A nanobody against a bacterial oxidoreductase

The starting design is a 126-residue nanobody (VHH) that lays its CDR2 and CDR3 loops against the edge of a β-sheet in a bacterial oxidoreductase sequence. All structures and outcomes here come from computational prediction, and none has been tested experimentally.

Target sequence: MSNIQDKVVIITGASSGIGEATAKELASKGAKLVLAARREDRLQKLQAKIEKSGGKAVYKVTLRLSRGRIT

Starting design: QVQLQESGGGLVMTGGSLRLSCAVSGRTSSIHSVAWFRQAPGKEREFVSGMLWAIDLPYSADSVKDRFTISRDKTKNTVYLQMNSLKPEDTAVYYCAAQSASRRRMTTDPDDFDYWGQGTQVTVSS

The predicted pose of the binder on its target:
């Protein structure tokens, strides 16, 4: 039967309040996390909190794609 | 404080295979990730494949993900790059690089890697 222990889970919007709460809950259940959001400073803080509690996480800074103007 | 030593490079025919090794020594508890980069003459270093140690997750550039596989032997502190279906455009110096554990960032930017090996030449002939 599946559970989330040692499963890799990608959390987009991880720096949001809901994203952060989801990340902490999944980490407490043994998931390995990739925390994705735009704000590196908030991602670093969340990753550190998860590791301090014994969880496993890395983060990825997601860049906003912008279409340039054609001249 | 951390040393990386590549091996396994050489000359191979198109369609052939090579396995590169990166032996990691020193303060290995300070390592977050190990990745392979490559540099062809006249080009910038480009990310090939990486291993995130904290979660044991491989990740690869789209251009190689179907042909190259990164793996880790935790008992030897060694990271491998299995390169299959090699093409002449894979010819490059291949570098092993490591990111320190003070940052748990998943990244392909060579500027985010603190330690570098000397490189091993891979030459793919037609």
């Amino acid at each position: 039967m599946s559970n989330i222990q040692d499963k890799v889970v990608i959390i987009t919007g991880a720096s949001s309040g809901i994203g952060e709460a989801t990340a902490k809950e999944l980490a407490s259940k043994g998931a390995k996390l990739v925390l994705a959001a735009r704000r590196e400073d908030r991602l670093q803080k969340l990753q550190a909190k998860i590791e301090k509690s014994g969880g496993k996480a890395v983060y990825k800074v997601t860049l906003r794609l912008s279409r340039g103007r054609i001249t | 404080q951390v040393q990386l030593q590549e091996s396994g490079g050489g000359l191979v025919m198109t369609g052939g295979s090579l396995r590169l090794s990166c032996a990691v020594s020193g303060r290995t508890s300070s390592i977050h990730s190990v990745a392979w980069f490559r540099q062809a003459p006249g080009k910038e270093r480009e990310f090939v494949s990486g291993m995130l140690w904290a979660i044991d997750l491989p990740y690869s550039a789209d251009s190689v993900k179907d042909r190259f596989t990164i793996s880790r032997d935790k008992t030897k502190n060694t990271v491998y790059l299995q390169m299959n279906s090699l093409k002449p455009e894979d010819t490059a110096v291949y570098y092993c690089a490591a990111q320190s554990a003070s940052r748990r960032r998943m990244t392909t930017d060579p500027d985010d890697f603190d330690y570098w090996g000397q490189g091993t030449q891979v030459t793919v002939s037609s």

Residues are numbered sequentially along each chain, not by an antibody scheme. In CDR3, the binder's R104 and M106 form backbone hydrogen bonds with Y59 on a target strand. Binder R104 and R105 also make salt bridges with E51 and E40, respectively, on the target's helices. In CDR2, the binder's L52 rests on target V58, I55 lies between target K32 and the K56 to V58 stretch, and L57 covers target V8. Each variant is made from the running best, initially the starting design, and compared with it. Mutations always refer to the binder.

The first variant is D56R/R105L. D56 only grazes the target's K32, while R105 pairs with target E40 and leans on Y59. The variant ranks far lower, and the model cannot place it reliably. Leucine cannot form the salt bridge, and an arginine at 56 may be repelled by K32, so either mutation could be responsible.

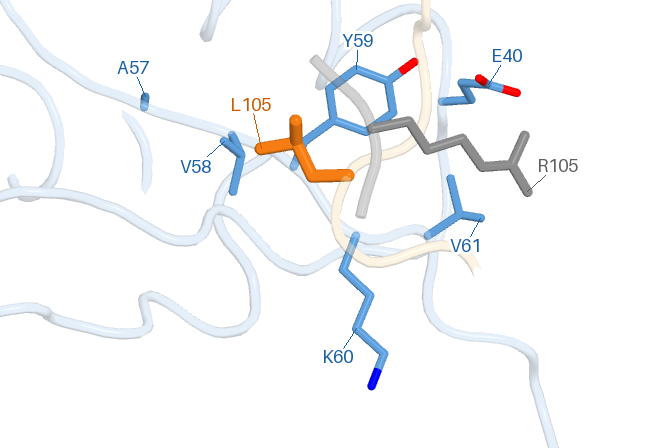
R105L near target E40 and A57 to V61, with the variant laid onto the earlier pose; the old side chain is gray, the new one orange and target residues blue. Each close-up shows one of several predicted models, with close polar atoms joined by dashes; the text counts only contacts that most of the models share.

R105K changes the same arginine alone, keeping a positive charge where it meets target E40 and Y59. This is predicted to impair binding, and no dependable pose emerges. Lysine can in principle pair with a glutamate, so the contacts do not explain the loss in this background.

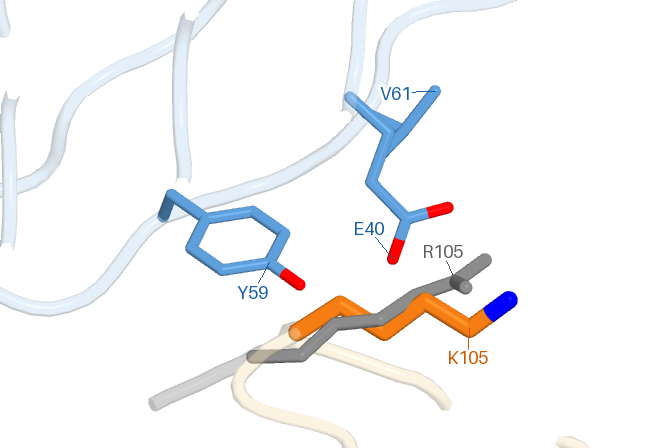
R105K with target E40, Y59 and V61.

R104M replaces the arginine that lies along the target's Q47 and E51, forms a salt bridge with E51 and bonds through its backbone to Y59. The variant is expected to be a much weaker binder, and its position on the target is uncertain. Methionine offers a long chain and the same backbone groups but no charge, which suggests that the pairing with E51 helps anchor CDR3.

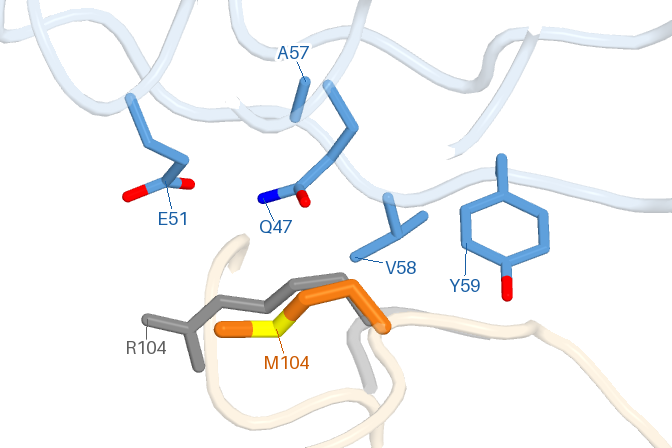
R104M with target Q47, E51 and A57 to Y59.

H32Y/L52R alters a CDR1 histidine with no lasting target contact and the leucine that rests on target V58. Predicted affinity falls sharply, and the complex has no reliable arrangement. A charged arginine is probably a poor neighbor for the nonpolar valine, although the bulkier tyrosine could also contribute.

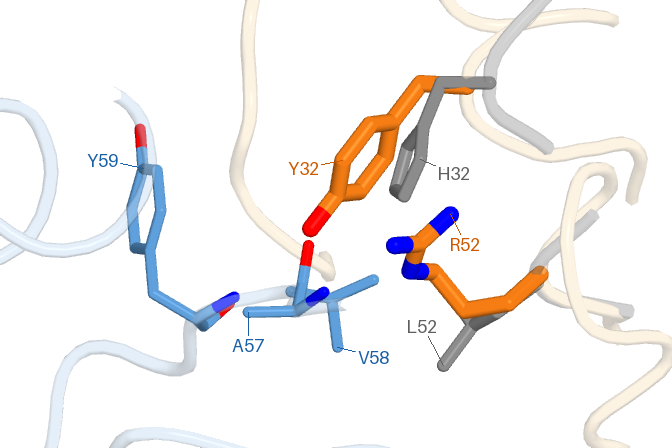
H32Y/L52R near target A57, V58 and Y59, with the variant laid onto the earlier pose.

In M106I/P110A, the methionine being replaced touches target K60 and shares a backbone hydrogen bond with Y59, whereas the proline makes no steady contact. This pair ranks far lower and cannot be placed with confidence. Isoleucine branches close to the backbone and may fit poorly where the chains meet, but removing a proline could also loosen CDR3.

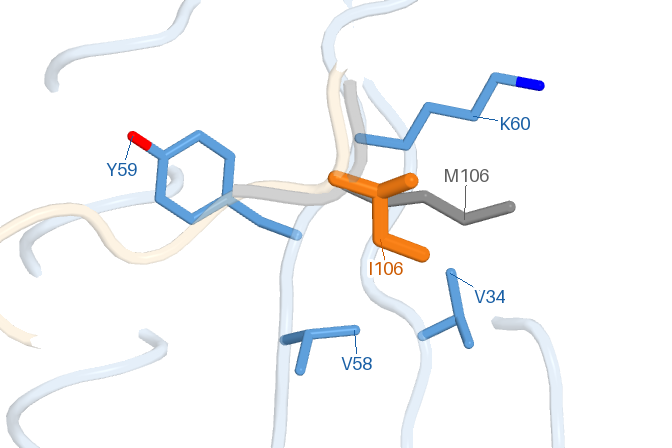
M106I near target V34 and V58 to K60, with the variant laid onto the earlier pose.

L52H changes only the leucine that sits against target V58. It is expected to reduce affinity, and it leaves the pose unresolved. Histidine is flatter and more polar than leucine, so the valine appears to prefer an aliphatic partner here.

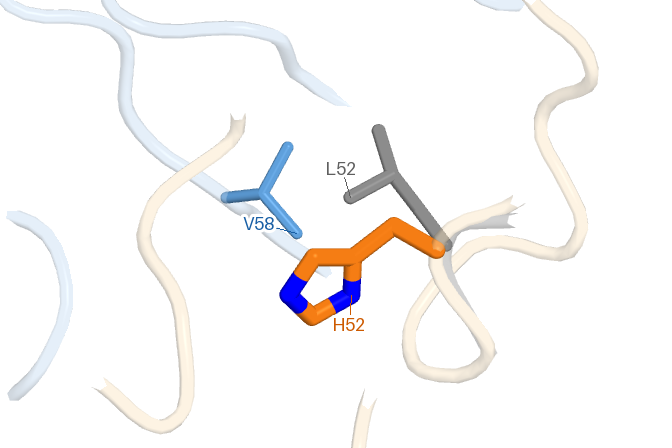
L52H with target V58.

A54V/I55F enlarges two neighbors in CDR2. A54 just reaches the target's K56 and V58, while I55 contacts K32, K56, A57 and V58 and hydrogen-bonds to K32 through the backbone. The variant ranks lower, without a trustworthy pose. A rigid ring may not fit the space I55 fills, though the valine's effect cannot be separated from it.

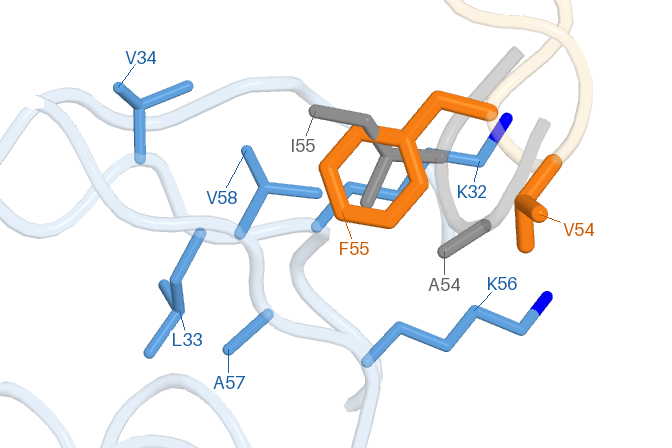
A54V/I55F with target K32 to V34 and K56 to V58.

A54F puts an aromatic ring in place of that small alanine, which only brushes target K56 and V58. The mutation is predicted to improve binding, and the variant becomes the running best. F54 lies against the target's E51, K56 and A57, while binder R104 gives up its close packing against E51. The ring probably fills space between helix and strand that alanine leaves open, covering the nonpolar portions of the glutamate and lysine.

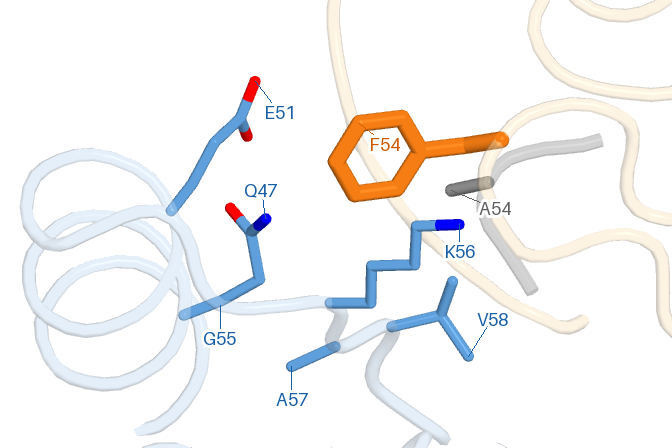
A54F with target Q47, E51 and G55 to V58.

F54N/R105K replaces the ring that contacts target E51, K56 and A57, along with the arginine that pairs with E40 and now touches both Y59 and V61. The result is expected to be a weaker binder. N54 hydrogen-bonds to E51 and the A57 backbone, and K105 keeps the E40 salt bridge. Binder D56 gains a salt bridge with target K32 and R104 settles back against E51, but I55 loses its backbone bond to K32. The new polar contacts may not repay the loss of the ring's broad surface, although both mutations could contribute.

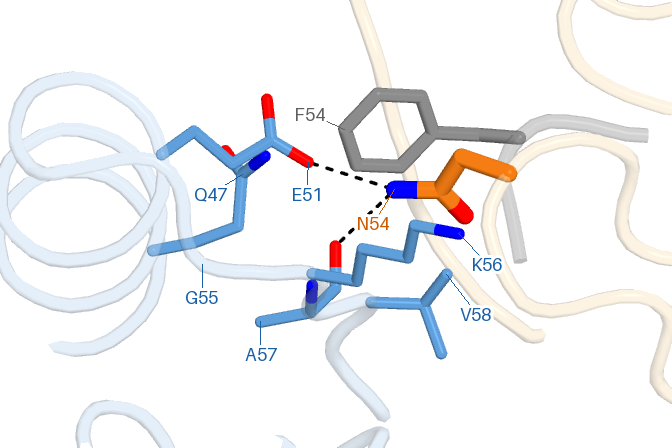
F54N with target Q47, E51 and G55 to V58.

H32N/R105K changes H32, which in the running best touches target V58, and the arginine facing target E40, Y59 and V61. It ranks higher and takes over as the running best. N32 only skims V58, and binder L52 regains a contact with that valine that had lapsed. K105 holds on to E40 and Y59 but leaves V61. The smaller residue at 32 may give L52 room, though this variant cannot apportion the gain. The earlier loss with R105K alone suggests that lysine's value depends on the rest of the binder.

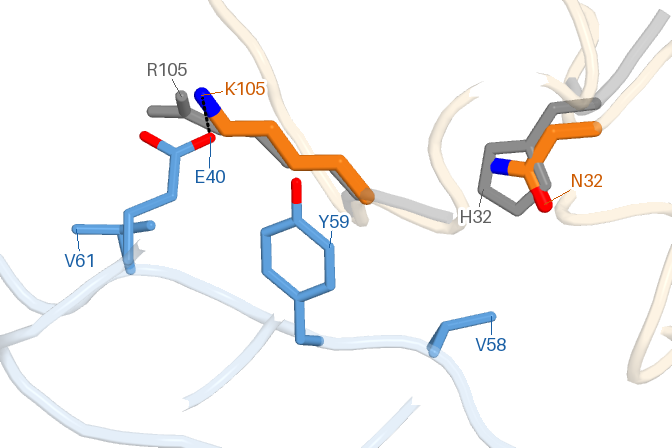
H32N/R105K with target E40, V58, Y59 and V61.

F54E/R104Q changes both binder residues beside target E51. F54 also contacts K56 and A57, and R104 supplies the salt bridge while touching Q47, V58 and the Y59 backbone. The pair is predicted to impair binding severely, and the model finds no settled pose. Removing a positive charge and adding a negative one next to E51 probably turns attraction into repulsion, on top of losing the ring.

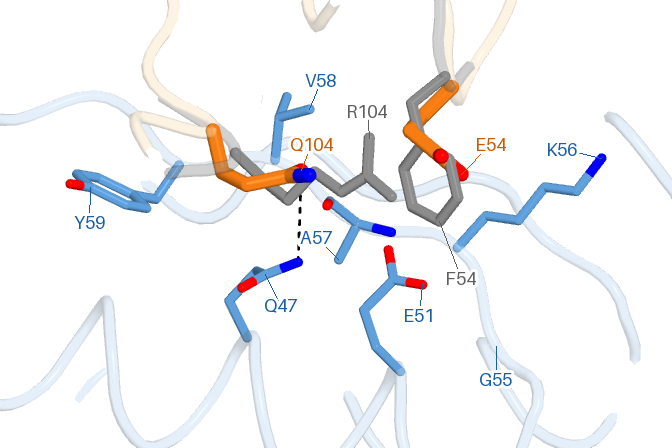
F54E/R104Q with target Q47, E51 and G55 to Y59.

R103L removes an arginine that, in the running best, forms its own salt bridge with target E40. The variant ranks lower. The nanobody takes up a different pose, with L103 against the target's I10. A hydrophobic side chain here may draw CDR3 toward another patch at the expense of the existing arrangement.

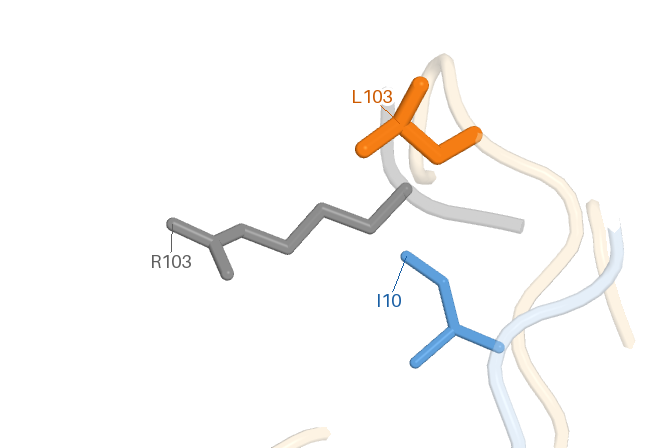
R103L with target I10, with the old binder laid onto the new pose.

S33A/W53L changes one residue in CDR1 and one in CDR2, neither in steady contact with the target. It is expected to enhance affinity, and both mutations are carried forward in the running best. A33 and L53 also stay clear of the target, and binder R104 loses its contact with target V58. The contacts do not account for the gain, which could come from an effect of either mutation on loop shape.

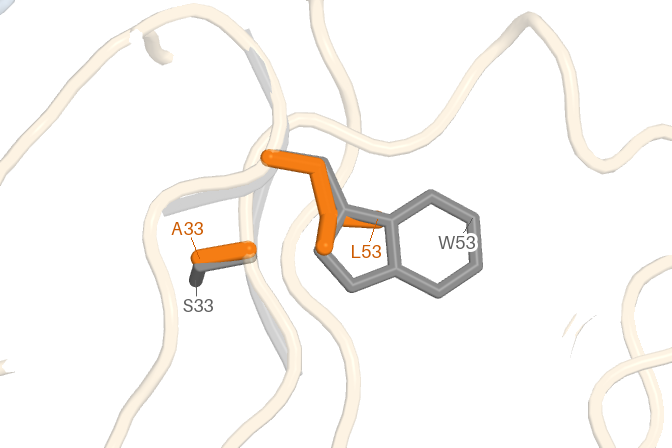
S33A/W53L, with no target residue close enough to be drawn.

F54W/L57Y enlarges the ring that lies on target E51, K56 and A57 and replaces the leucine covering target V8. Predicted affinity is essentially unchanged, so the running best stays. W54 contacts E51, K56 and V58 and hydrogen-bonds to the A57 backbone, Y57 still covers V8, and binder I55 loses its backbone bond to target K32. Both sites seem to accept larger aromatics, although a gain at one could mask a loss at the other.

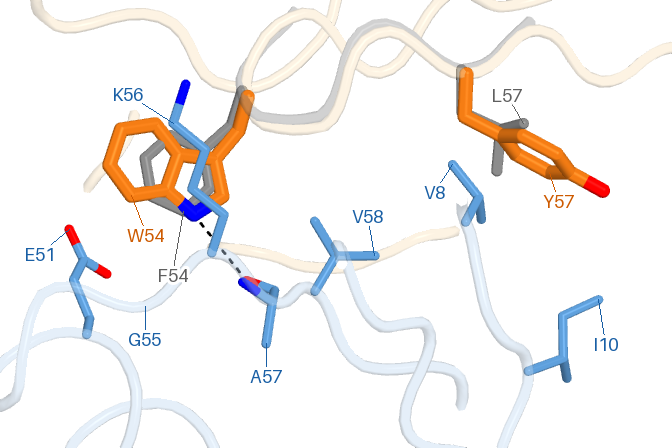
F54W/L57Y with target V8, I10, E51 and G55 to V58.

F54Y/M106I adds a hydroxyl to the ring beside target E51, K56 and A57. It also replaces M106, which now contacts target V34 as well as K60 and bonds to the Y59 backbone. This variant is expected to be a far weaker binder, and it has no well-defined pose. M106I is the likelier cause, since it appears in an earlier large loss and position 54 accommodates other aromatics, but it has not been tried alone.

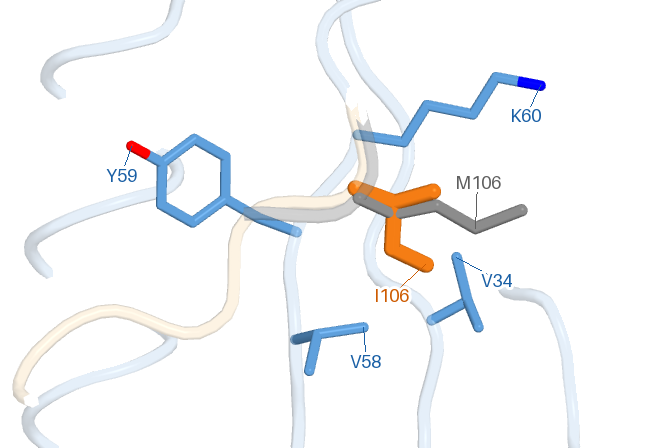
M106I near target V34 and V58 to K60, with the variant laid onto the earlier pose.

K105R restores the original arginine where lysine pairs with target E40 and rests on Y59. The reversion ranks lower. R105 keeps both interactions and adds a contact with V61, so the contacts offer no clear reason. The comparison does isolate position 105: lysine is favored in this background, the opposite of the preference in the starting design.

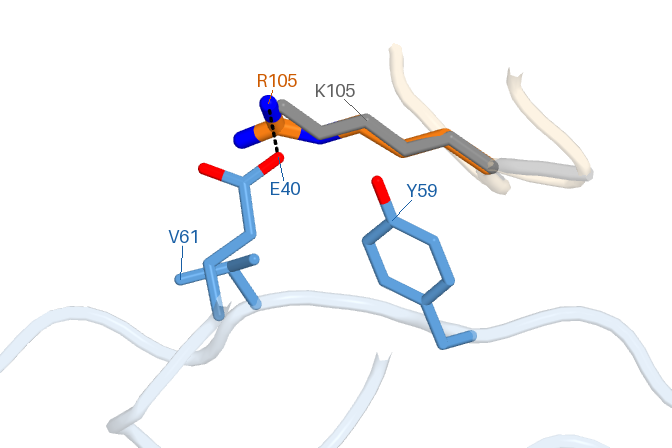
K105R with target E40, Y59 and V61.

N32S/K105R combines that reversion at the E40 and Y59 site with a smaller replacement for N32, which lightly touches target V58. It is expected to reduce affinity greatly. R105 again reaches E40, Y59 and V61, but S32 has no steady contact, binder L52 lets go of V58, and F54 loses E51 and A57. The drop exceeds that of K105R alone, suggesting that N32 helps hold CDR2 in place.

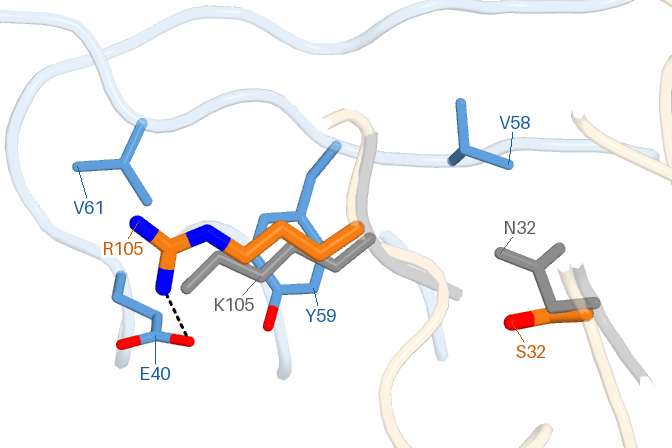
N32S/K105R with target E40, V58, Y59 and V61.

R103V replaces an arginine that by now makes only a glancing contact with target Y59. The variant ranks far lower. As with leucine, the pose changes and the new side chain meets target I10. R103 therefore seems to matter more than its direct contacts imply, perhaps because a nonpolar replacement encourages a less favorable docking.

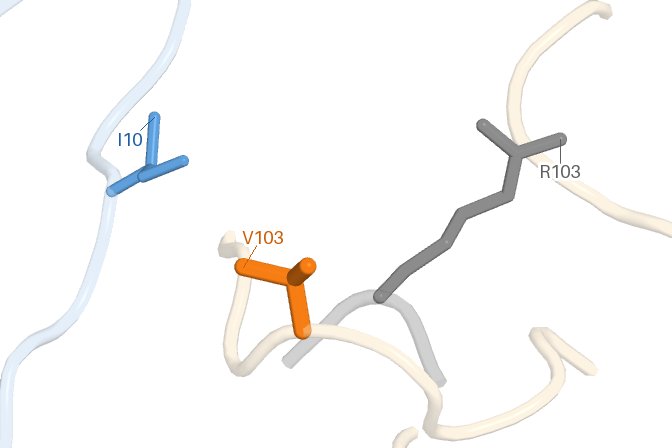
R103V with target I10, with the old binder laid onto the new pose.

K105M substitutes an uncharged chain of similar length for the lysine that pairs with target E40 and lies on Y59. Binding is predicted to suffer badly, and the model cannot locate the nanobody with any certainty. Methionine could still offer nonpolar contact to the tyrosine, so the missing charge opposite E40 is the likely cause.

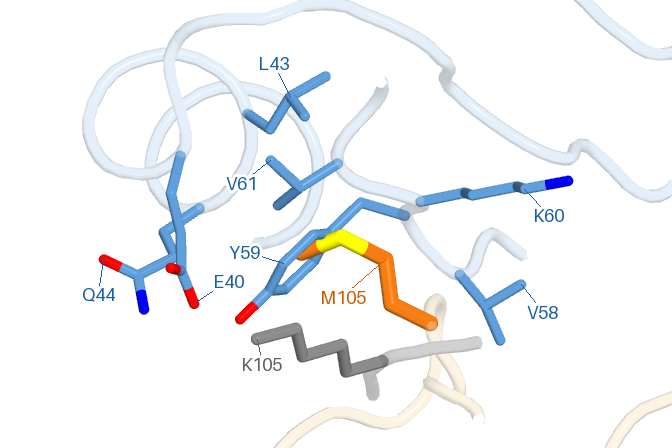
K105M near target E40, L43, Q44 and V58 to V61, with the variant laid onto the earlier pose.

The best design overall carries H32N/S33A/W53L/A54F/R105K. It ranks far higher than the starting design, and its interface is predicted with confidence.

Final design: QVQLQESGGGLVMTGGSLRLSCAVSGRTSSINAVAWFRQAPGKEREFVSGMLLFIDLPYSADSVKDRFTISRDKTKNTVYLQMNSLKPEDTAVYYCAAQSASRRKMTTDPDDFDYWGQGTQVTVSS

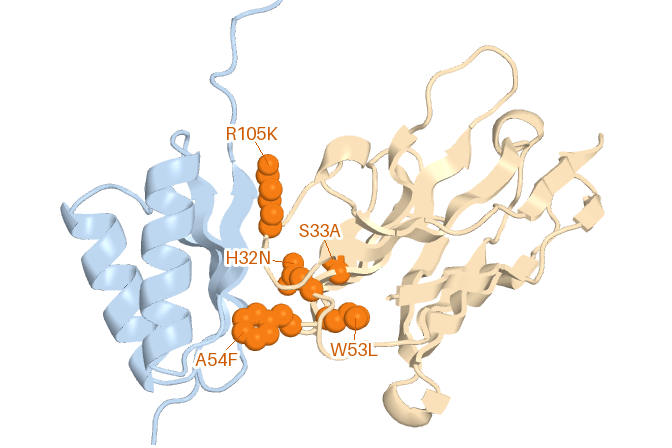
The whole final complex, with the target pale blue, the binder pale orange and side chains that differ from the start as orange spheres.

For this target, the predictions favor a CDR3 that bonds to the Y59 backbone through binder positions 104 and 106 and presents positive charges to the nearby glutamates. That means arginine at 104 for target E51 and a basic residue at 105 for target E40, with lysine preferred in the final background. Methionine at 106 covers target V34 and K60, and arginine is favored at 103.

In CDR2, the predictions favor a large aromatic at 54 against target E51, K56 and A57, with phenylalanine the best supported. Around it, the final design has aliphatic side chains at 52 for target V58, at 55 for K32, K56 and V58, and at 57 for V8, while binder D56 forms a salt bridge with target K32. The binder's N32, A33 and L53 accompany higher rankings despite little or no direct contact.

The predictions argue against uncharged residues at 104 or 105, aliphatic residues at 103 and polar residues at 52. With less certainty, since these come only from paired mutations, they also disfavor small polar or acidic residues at 54, phenylalanine at 55, arginine at 56, isoleucine at 106 and serine at 32.